# Minibinder design against an MI domain-containing protein

The target was an MI domain-containing protein from Pentapetalae, and the sequence used may be just one domain of it.

Target sequence: MNFSNRDLRNPNRPLAASPARGQTSGFTQNTPPERGWSEERLQEMSMASIREFYSARDEKEVALCIKDLNSQSFHPTMIALWVTDSFERKDMERHLLAKLLVNLARSHDGVLSQEQLVKGFESVLSTLEDVVNDAPKAAEFLGHIFAKIIVENVVTLNEIGRLIYDGGEEPGRLLETGLAADVLGSTLGVINTEKGETVLNEIRASSSLRLEDFRPPHSNKSSILEKFI

Starting binder, 78 residues: SRLLRLERLVQRQIAKLQAKIAGLIREYNEAKRAGDEALAEKLKAKIEFVIKNLQKLQEELRRVRREIREAMRRGGLA

Modelled complex:
């Protein structure tokens, strides 16, 4: 039986009033502080939300959890936490996350703005060089997520490409390491596999990206990206 | 200068990976002593992967240092 939010439309009910709330039930969850949640608490709430989502697959509950954060400025960090965490999960969970991000960005209620999503992706790219040492397939998996975002018209290939090109701990660092080529190559490869060459060519034709600009400058190149140059 | 900043960034990444490798080797030895062969094999593969990445950074550092030396011969760092 669903916990009825209608029965508890008490204005004093905590903003995290959802079935997932019981998993994180501390006194801070029940009465949000007037100054807003601490960053540590926001991170905990964000991670609890996505863990419950992988089990319950309830996107509306995630949207309520996001509103309970009551912090628009934290949304990019939340996105980055979710995406980075997904690199160590299974294929199904990454697929669920990509669909969730698309649906939250499309939500009529504006749960996630496109700007917040882009900033979250920028943050993921800024730490990718470090993350790869814990999750060797991180660049490939990020490409899977980016492919879904592009195919669903949430963010364009042109803008995703710019984020990749300038990405890293410092601008351009992902280019030098070859991770930029890996992420973009995976993105294009997934679009090609899932939607076919005709759709990929249409997406590429509407983009101003020069794929040859993504070649790492000092690497022996056998990356997936070369298949599309 | 940009080349000097790049040198420092690469040096920091090398130090991070050296520390990570040392930690992974300790975990590997603990797994072997505990008889956890599945974990030991997983850690061995991770160590090999991180060593490959370290080697790439060491090659990059050598290249960056060569570029710094060449820039100094031309009368200044860029």
């Amino acid at each position: 039986m669903n916990f009825s939010n209608r029965d508890l439309r008490n204005p004093n009910r905590p903003l995290a009033a959802s079935p997932a709330r019981g998993q994180t039930s501390g006194f801070t969850q029940n009465t949000p502080p007037e100054r807003g949640w601490s960053e540590e608490r926001l991170q905990e709430m964000s991670m609890a939300s996505i863990r419950e989502f992988y089990s319950a697959r309830d996107e509306k509950e995630v949207a309520l959890c996001i509103k309970d954060l009551n912090s628009q400025s934290f949304h990019p960090t939340m996105i980055a936490l979710w995406v980075t965490d997904s690199f160590e999960r299974k294929d199904m969970e990454r697929h669920l996350l990509a669909k969730l991000l698309v649906n939250l960005a499309r939500s009529h209620d504006g749960v996630l703005s496109q700007e917040q999503l882009v900033k979250g992706f920028e943050s993921v790219l800024s730490t990718l060089e470090d993350v790869v040492n814990d999750a060797p397939k991180a660049a490939e998996f990020l490409g899977h997520i980016f492919a879904k975002i592009i195919v669903e018209n949430v963010v364009t290939l042109n803008e995703i490409g710019r984020l990749i090109y300038d990405g890293g701990e410092e601008p351009g660092r992902l280019l030098e390491t070859g991770l930029a080529a890996d992420v973009l190559g995976s993105t294009l490869g997934v679009i090609n596999t899932e939607k076919g060459e005709t759709v990929l060519n249409e997406i590429r034709a509407s983009s101003s990206l020069r794929l040859e600009d993504f070649r790492p400058p000092h690497s022996n190149k056998s990356s997936i990206l070369e298949k599309f140059i | 200068s940009r080349l000097l900043r790049l040198e420092r960034l690469v040096q920091r990444q090398i130090a991070k990976l050296q520390a990570k490798i040392a930690g992974l080797i300790r975990e590997y030895n603990e797994a072997k002593r505990a008889g956890d062969e599945a974990l030991a094999e997983k850690l061995k593969a991770k160590i090999e992967f991180v060593i490959k990445n370290l080697q790439k950074l060491q090659e990059e550092l050598r290249r960056v240092r060569r570029e710094i030396r060449e820039a100094m011969r031309r009368g200044g760092l860029a």

The site was largely acidic. It comprised the target's helical residues E129, D130, V132, N133, D134, R173 and E176, and its loop residues P136, E169, E170 and H218. The binder faced it with two helices.

All structures and binding effects described here were computed, not measured. Each round applied mutations to the running best, initially the starting binder, and was compared with it.

## 1. Positions 6 and 9

Changing L to Y at position 6 and L to I at position 9, both in helix 1, gave a large predicted loss. The binder's L6 had only grazed the target's R173 and E176, while L9 had rested against E170 and R173. The variant could not be placed reliably. Isoleucine branches near the backbone and may have fitted less well, but the tyrosine could equally have been responsible.

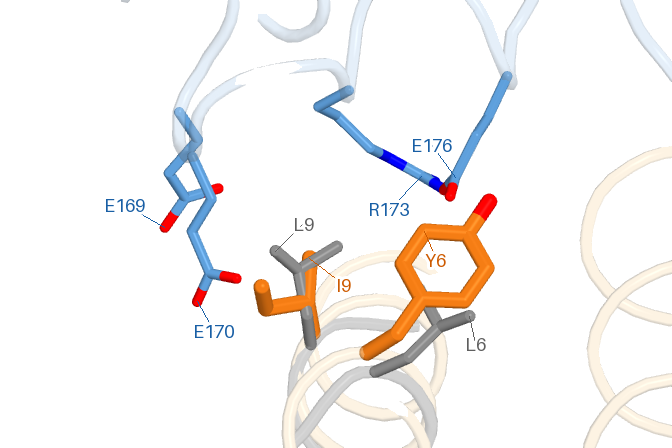
L to Y at position 6 and L to I at position 9, overlaid on the earlier pose near target E169, E170, R173 and E176, with old side chains gray, new ones orange and target residues blue. These views use one predicted model apiece and draw its polar contacts as dashes; a bond that most other predictions lack is treated as absent in the text.

## 2. Positions 20 and 53

With K to E at position 20 and N to D at position 53, predicted affinity was far lower. On helix 1, K20 had lain against the target's N133 and formed a salt bridge with D134. From helix 2, N53 had hydrogen-bonded to N133. No dependable pose emerged, plausibly because both mutations brought negative charge to an already acidic patch.

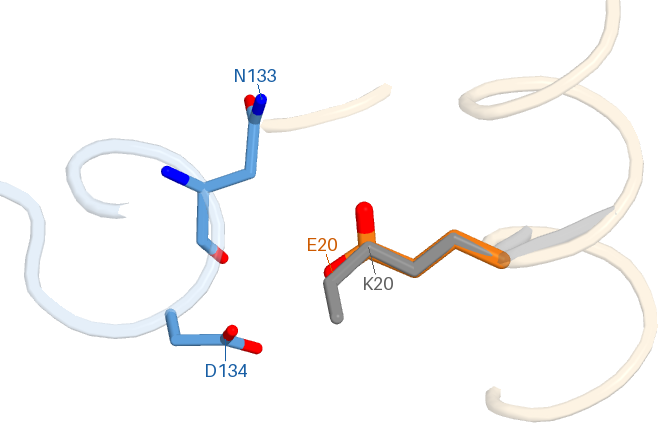
K to E at position 20, overlaid on the earlier pose beside target N133 and D134.

## 3. Positions 57 and 60

L to D at position 57 and E to A at position 60, both in helix 2, came out far behind in the prediction. L57 had brushed the target's E129 and R173, and E60 had paired with R173 despite the nearby like charge of E176. The new pose was uncertain. Alanine cannot form that salt bridge, and aspartate may have been unwelcome near E129.

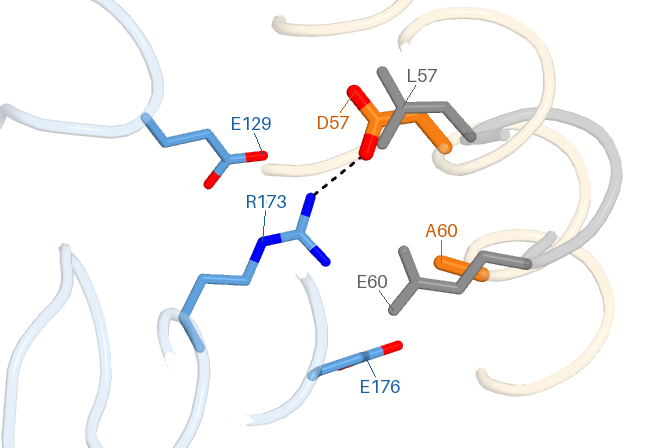
L to D at position 57 and E to A at position 60, with target E129, R173 and E176.

## 4. Positions 10 and 17

The predicted effect of V to M at position 10 and L to H at position 17 was negative. In helix 1, V10 had made slight contact with the target's R173, and L17 had leaned on N133. With no trustworthy pose for the variant, the contacts left the loss unexplained.

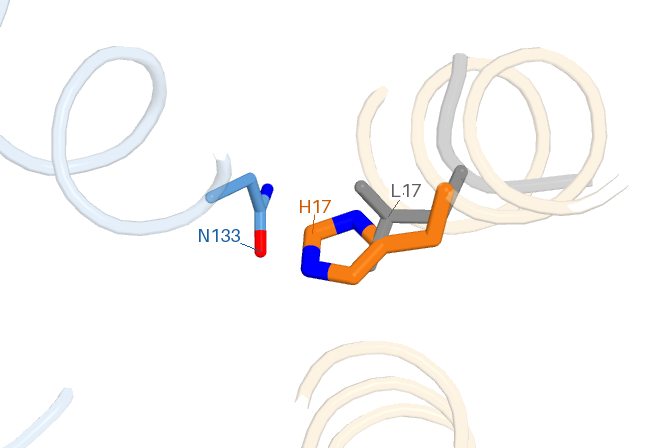
L to H at position 17, beside target N133.

## 5. Positions 20 and 60

K to Q at position 20, together with E to K at position 60, produced a large predicted loss. Neutral glutamine could not reproduce the salt bridge from K20 to the target's D134, and lysine put a positive charge where E60 had paired with the target's R173. Either could have mattered, though the variant's placement was too doubtful to tell.

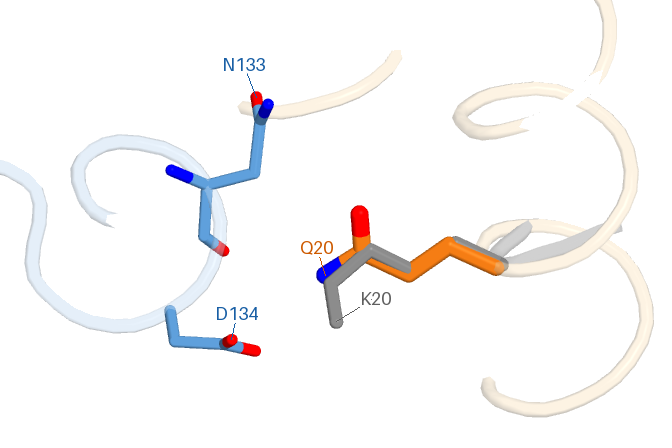
K to Q at position 20, overlaid on the earlier pose near target N133 and D134.

## 6. Positions 6 and 13

L to K at position 6 and Q to R at position 13 brought a predicted gain, and this variant became the running best. On helix 1, Q13 had touched the target's E129 and hydrogen-bonded to E169. R13 instead formed salt bridges with E169 and E170 and lay against R173, despite their like charges. K6 held no consistent contact.

Arginine's long, positive side chain seemed well suited to the clustered glutamates, although its contribution was not separated from the lysine's.

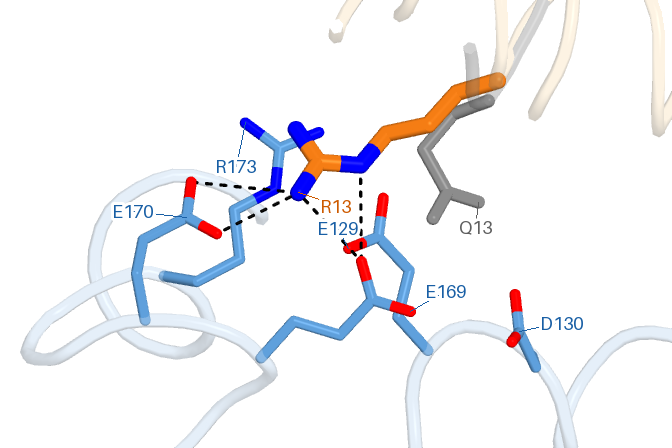
Q to R at position 13, among target E129, D130, E169, E170 and R173.

## 7. Positions 17 and 20

Predicted affinity fell sharply with L to V at position 17 and K to Y at position 20. The pose shifted, and neither new residue kept a stable contact. Both of their predecessors had rested on the target's N133, and K20 had also paired with D134. Losing that charge pair was a likely cause, since tyrosine offers bulk but no positive charge.

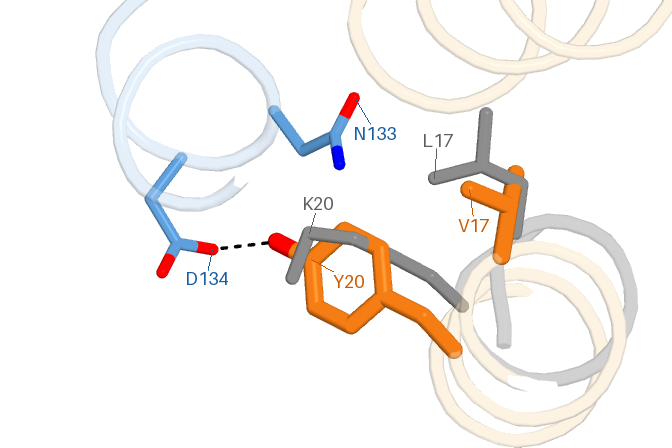
L to V at position 17 and K to Y at position 20, with target N133 and D134.

## 8. Positions 13 and 49

R to Y at position 13 and F to R at position 49 came out behind in the prediction. Y13 touched the target's E129 and hydrogen-bonded to E169, but the arginine's salt bridges were gone. On helix 2, R49 kept the phenylalanine's contact with the target's P136 and added a hydrogen bond to the N133 backbone. The binder's K46 also gained a salt bridge with D134. These additions apparently did not offset what was lost.

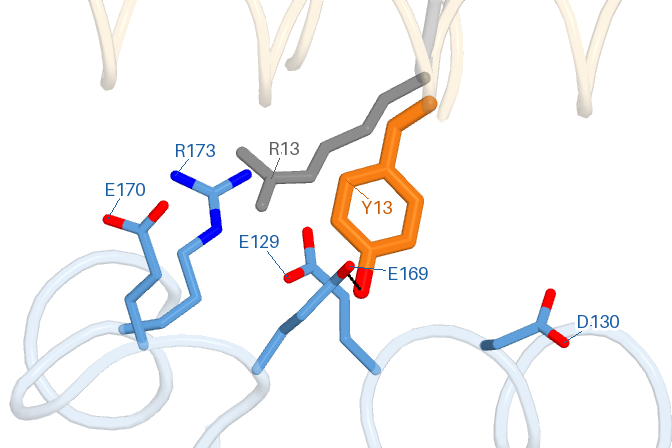
R to Y at position 13, near target E129, D130, E169, E170 and R173.

## 9. Positions 13 and 53

Combining R to Y at position 13 with N to G at position 53 had a strongly negative predicted effect. No reliable pose was found. Besides removing the charge that had engaged the target's E169 and E170, the pair deleted the side chain that had hydrogen-bonded to its N133. Glycine may also have loosened helix 2.

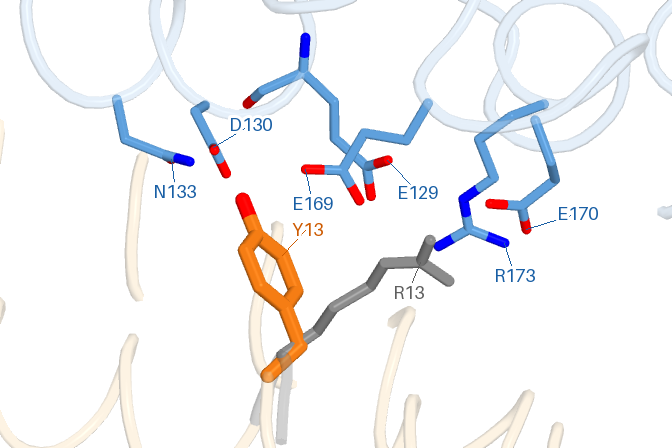
R to Y at position 13, overlaid on the earlier pose with target E129, D130, N133, E169, E170 and R173.

## 10. Positions 41 and 69

With E to R at position 41 and R to A at position 69, predicted affinity was higher, and both mutations joined the running best. Neither helix 2 position had a lasting contact with the target before or after, so contacts did not explain the gain. A slightly more positive binder might have suited the acidic site, but that remained conjecture.

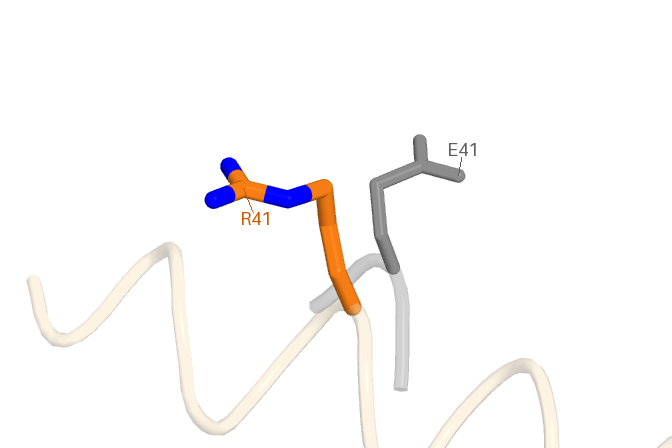
E to R at position 41, with no target residue close enough to be drawn.

## 11. Positions 9 and 17

L to F at position 9 and L to V at position 17 came out ahead in the prediction and were carried forward. In the running best, L9 had only skimmed the target's E170, whereas F9 lay against E169, E170 and R173. Position 17 touched N133 lightly both before and after. The binder's R13 also rearranged, gaining contact with E129 and a salt bridge with D130 while giving up its bridge to E170 and its packing against R173.

The broad ring probably covered the carbon portions of the target's long side chains better than leucine had. Valine's presence here also suggested that the tyrosine was the main liability in round 7.

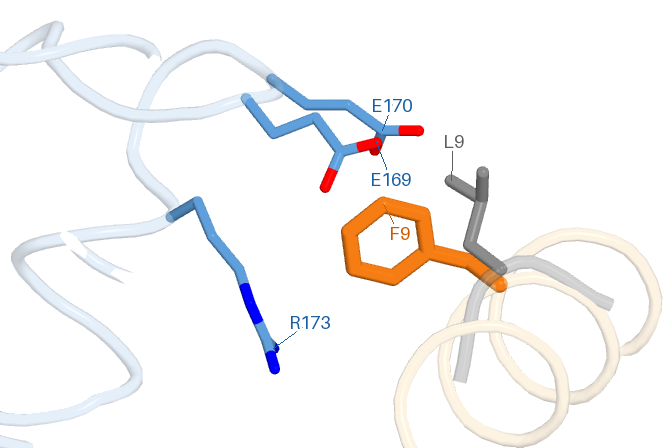
L to F at position 9, with target E169, E170 and R173.

## 12. Positions 16 and 20

A large predicted loss followed K to L at position 16 and K to E at position 20. These helix 1 lysines had formed salt bridges with the target's D130 and D134, respectively. The variant had no credible pose, consistent with removing one complementary charge and reversing the other.

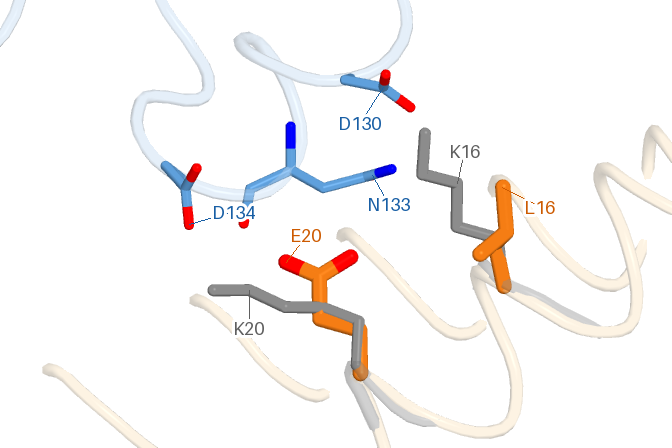
K to L at position 16 and K to E at position 20, overlaid on the earlier pose near target D130, N133 and D134.

## 13. Positions 13 and 63

R to Q at position 13 and R to Y at position 63 lowered predicted affinity. R13 had formed salt bridges with the target's E129, D130 and E169, while Q13 managed only a hydrogen bond to E169. On helix 2, Y63 barely reached the target's H218, against which R63 had rested.

Elsewhere, the binder's K16 gained a salt bridge with E169, but its K6 and K56 came near the like charges of the target's R173 and K221. Poorer charge matching may have contributed to the loss.

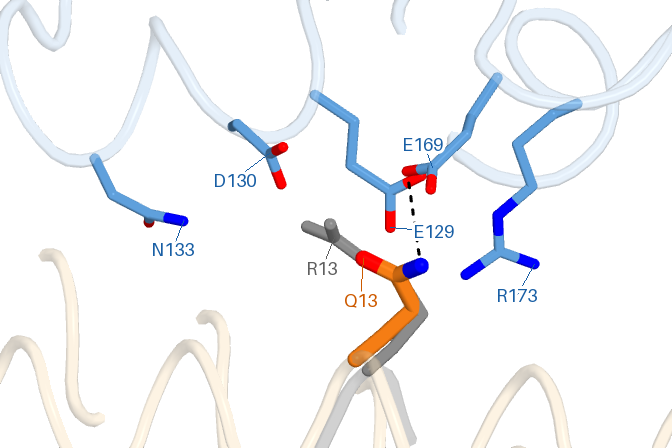
R to Q at position 13, among target E129, D130, N133, E169 and R173.

## 14. Positions 13 and 63

The predicted effect was strongly negative for R to G at position 13 with R to S at position 63. Neither small residue maintained contact with the target. They presumably lacked the reach that had let the arginines engage the acidic cluster and H218, and glycine may have weakened helix 1.

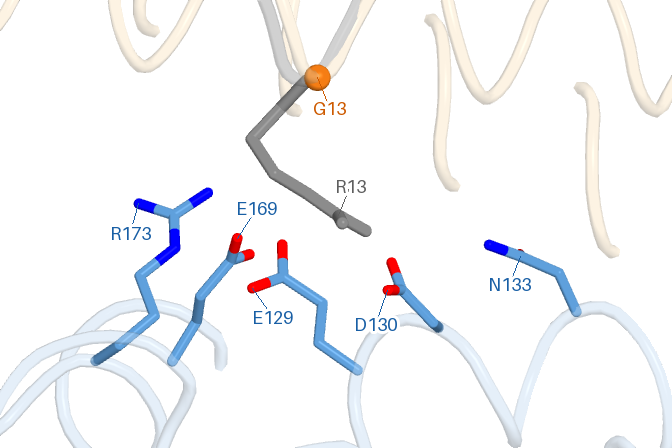
R to G at position 13, with target E129, D130, N133, E169 and R173.

## 15. Positions 13 and 57

R to F at position 13 and L to W at position 57 left the design far behind in the prediction. Its placement was unreliable. Phenylalanine could not replace the salt bridges of R13, and tryptophan may have crowded the space where L57 had lightly met the target's E129 and R173.

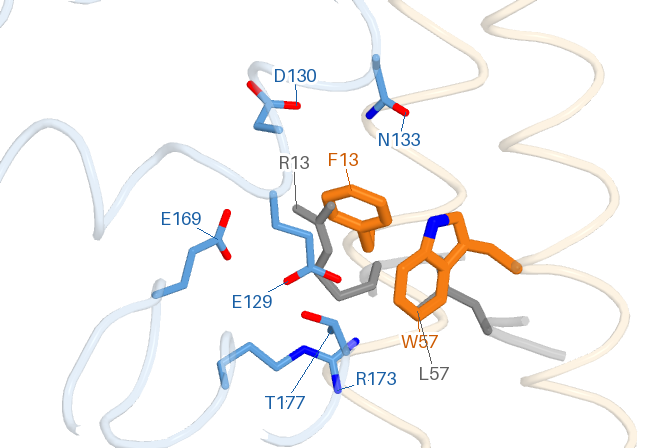
R to F at position 13 and L to W at position 57, near target E129, D130, N133, E169, R173 and T177.

## 16. Positions 13 and 49

With R to Y at position 13 and F to T at position 49, predicted affinity was much lower. The pose was again uncertain. Position 13 lost its charge, and threonine was probably too short to cover the target's V132 and P136 as F49 had. The longer arginine in round 8 had still reached P136 and accompanied a smaller loss, though on an earlier running best.

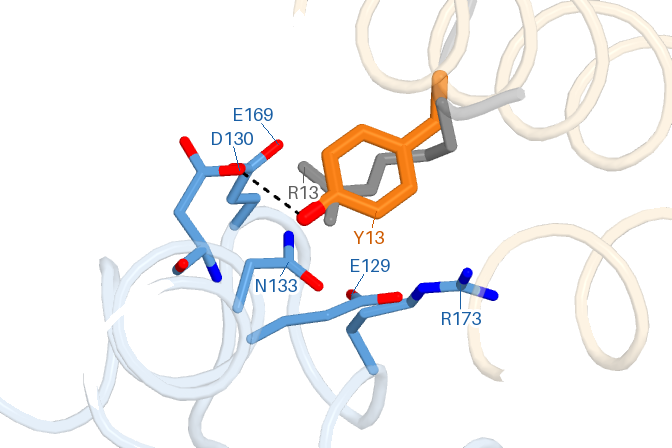
R to Y at position 13, beside target E129, D130, N133, E169 and R173.

## What this target wants from a binder

The overall best was the design from round 11, which carried K6, F9, R13, V17, R41 and A69. Its predicted affinity was far higher than the starting binder's, and its interface was modelled with confidence.

Final sequence: SRLLRKERFVQRRIAKVQAKIAGLIREYNEAKRAGDEALARKLKAKIEFVIKNLQKLQEELRRVRREIAEAMRRGGLA

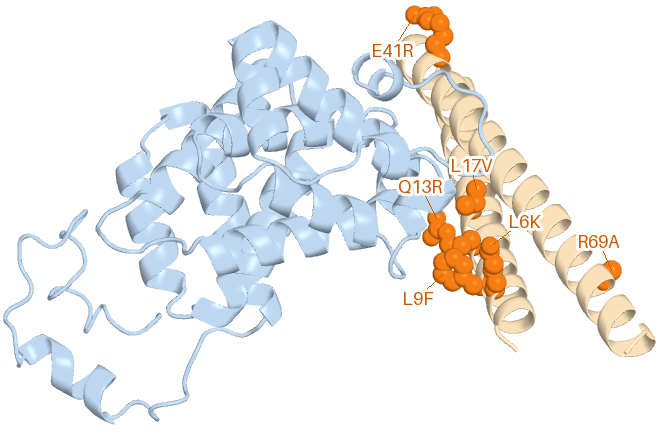
The whole final complex, with the target pale blue, the binder pale orange and side chains that differ from the start as orange spheres.

The predictions favored long, positive side chains along helix 1. In the final model, the binder's R13 paired with the target's E129, D130 and E169, K16 with D130, K20 with D134, and K6 with E176. Aromatic rings suited positions 9 and 49, where F9 covered the target's E169, E170 and R173, and F49 covered V132 and P136.

On helix 2, the favored design kept the binder's V50 against the target's N133 and the amide of N53 hydrogen-bonded to it. K46 bonded to the D134 backbone, acidic E60 paired with R173, and long R63 rested on H218.

The predictions argued against replacing the binder's R13 or K20, adding acids near the target's aspartates, or removing the negative charge at position 60. Shortening the side chains at 49, 53 or 63 also accompanied losses. Because every mutation was tested with a partner, these preferences remained inferences from pairs.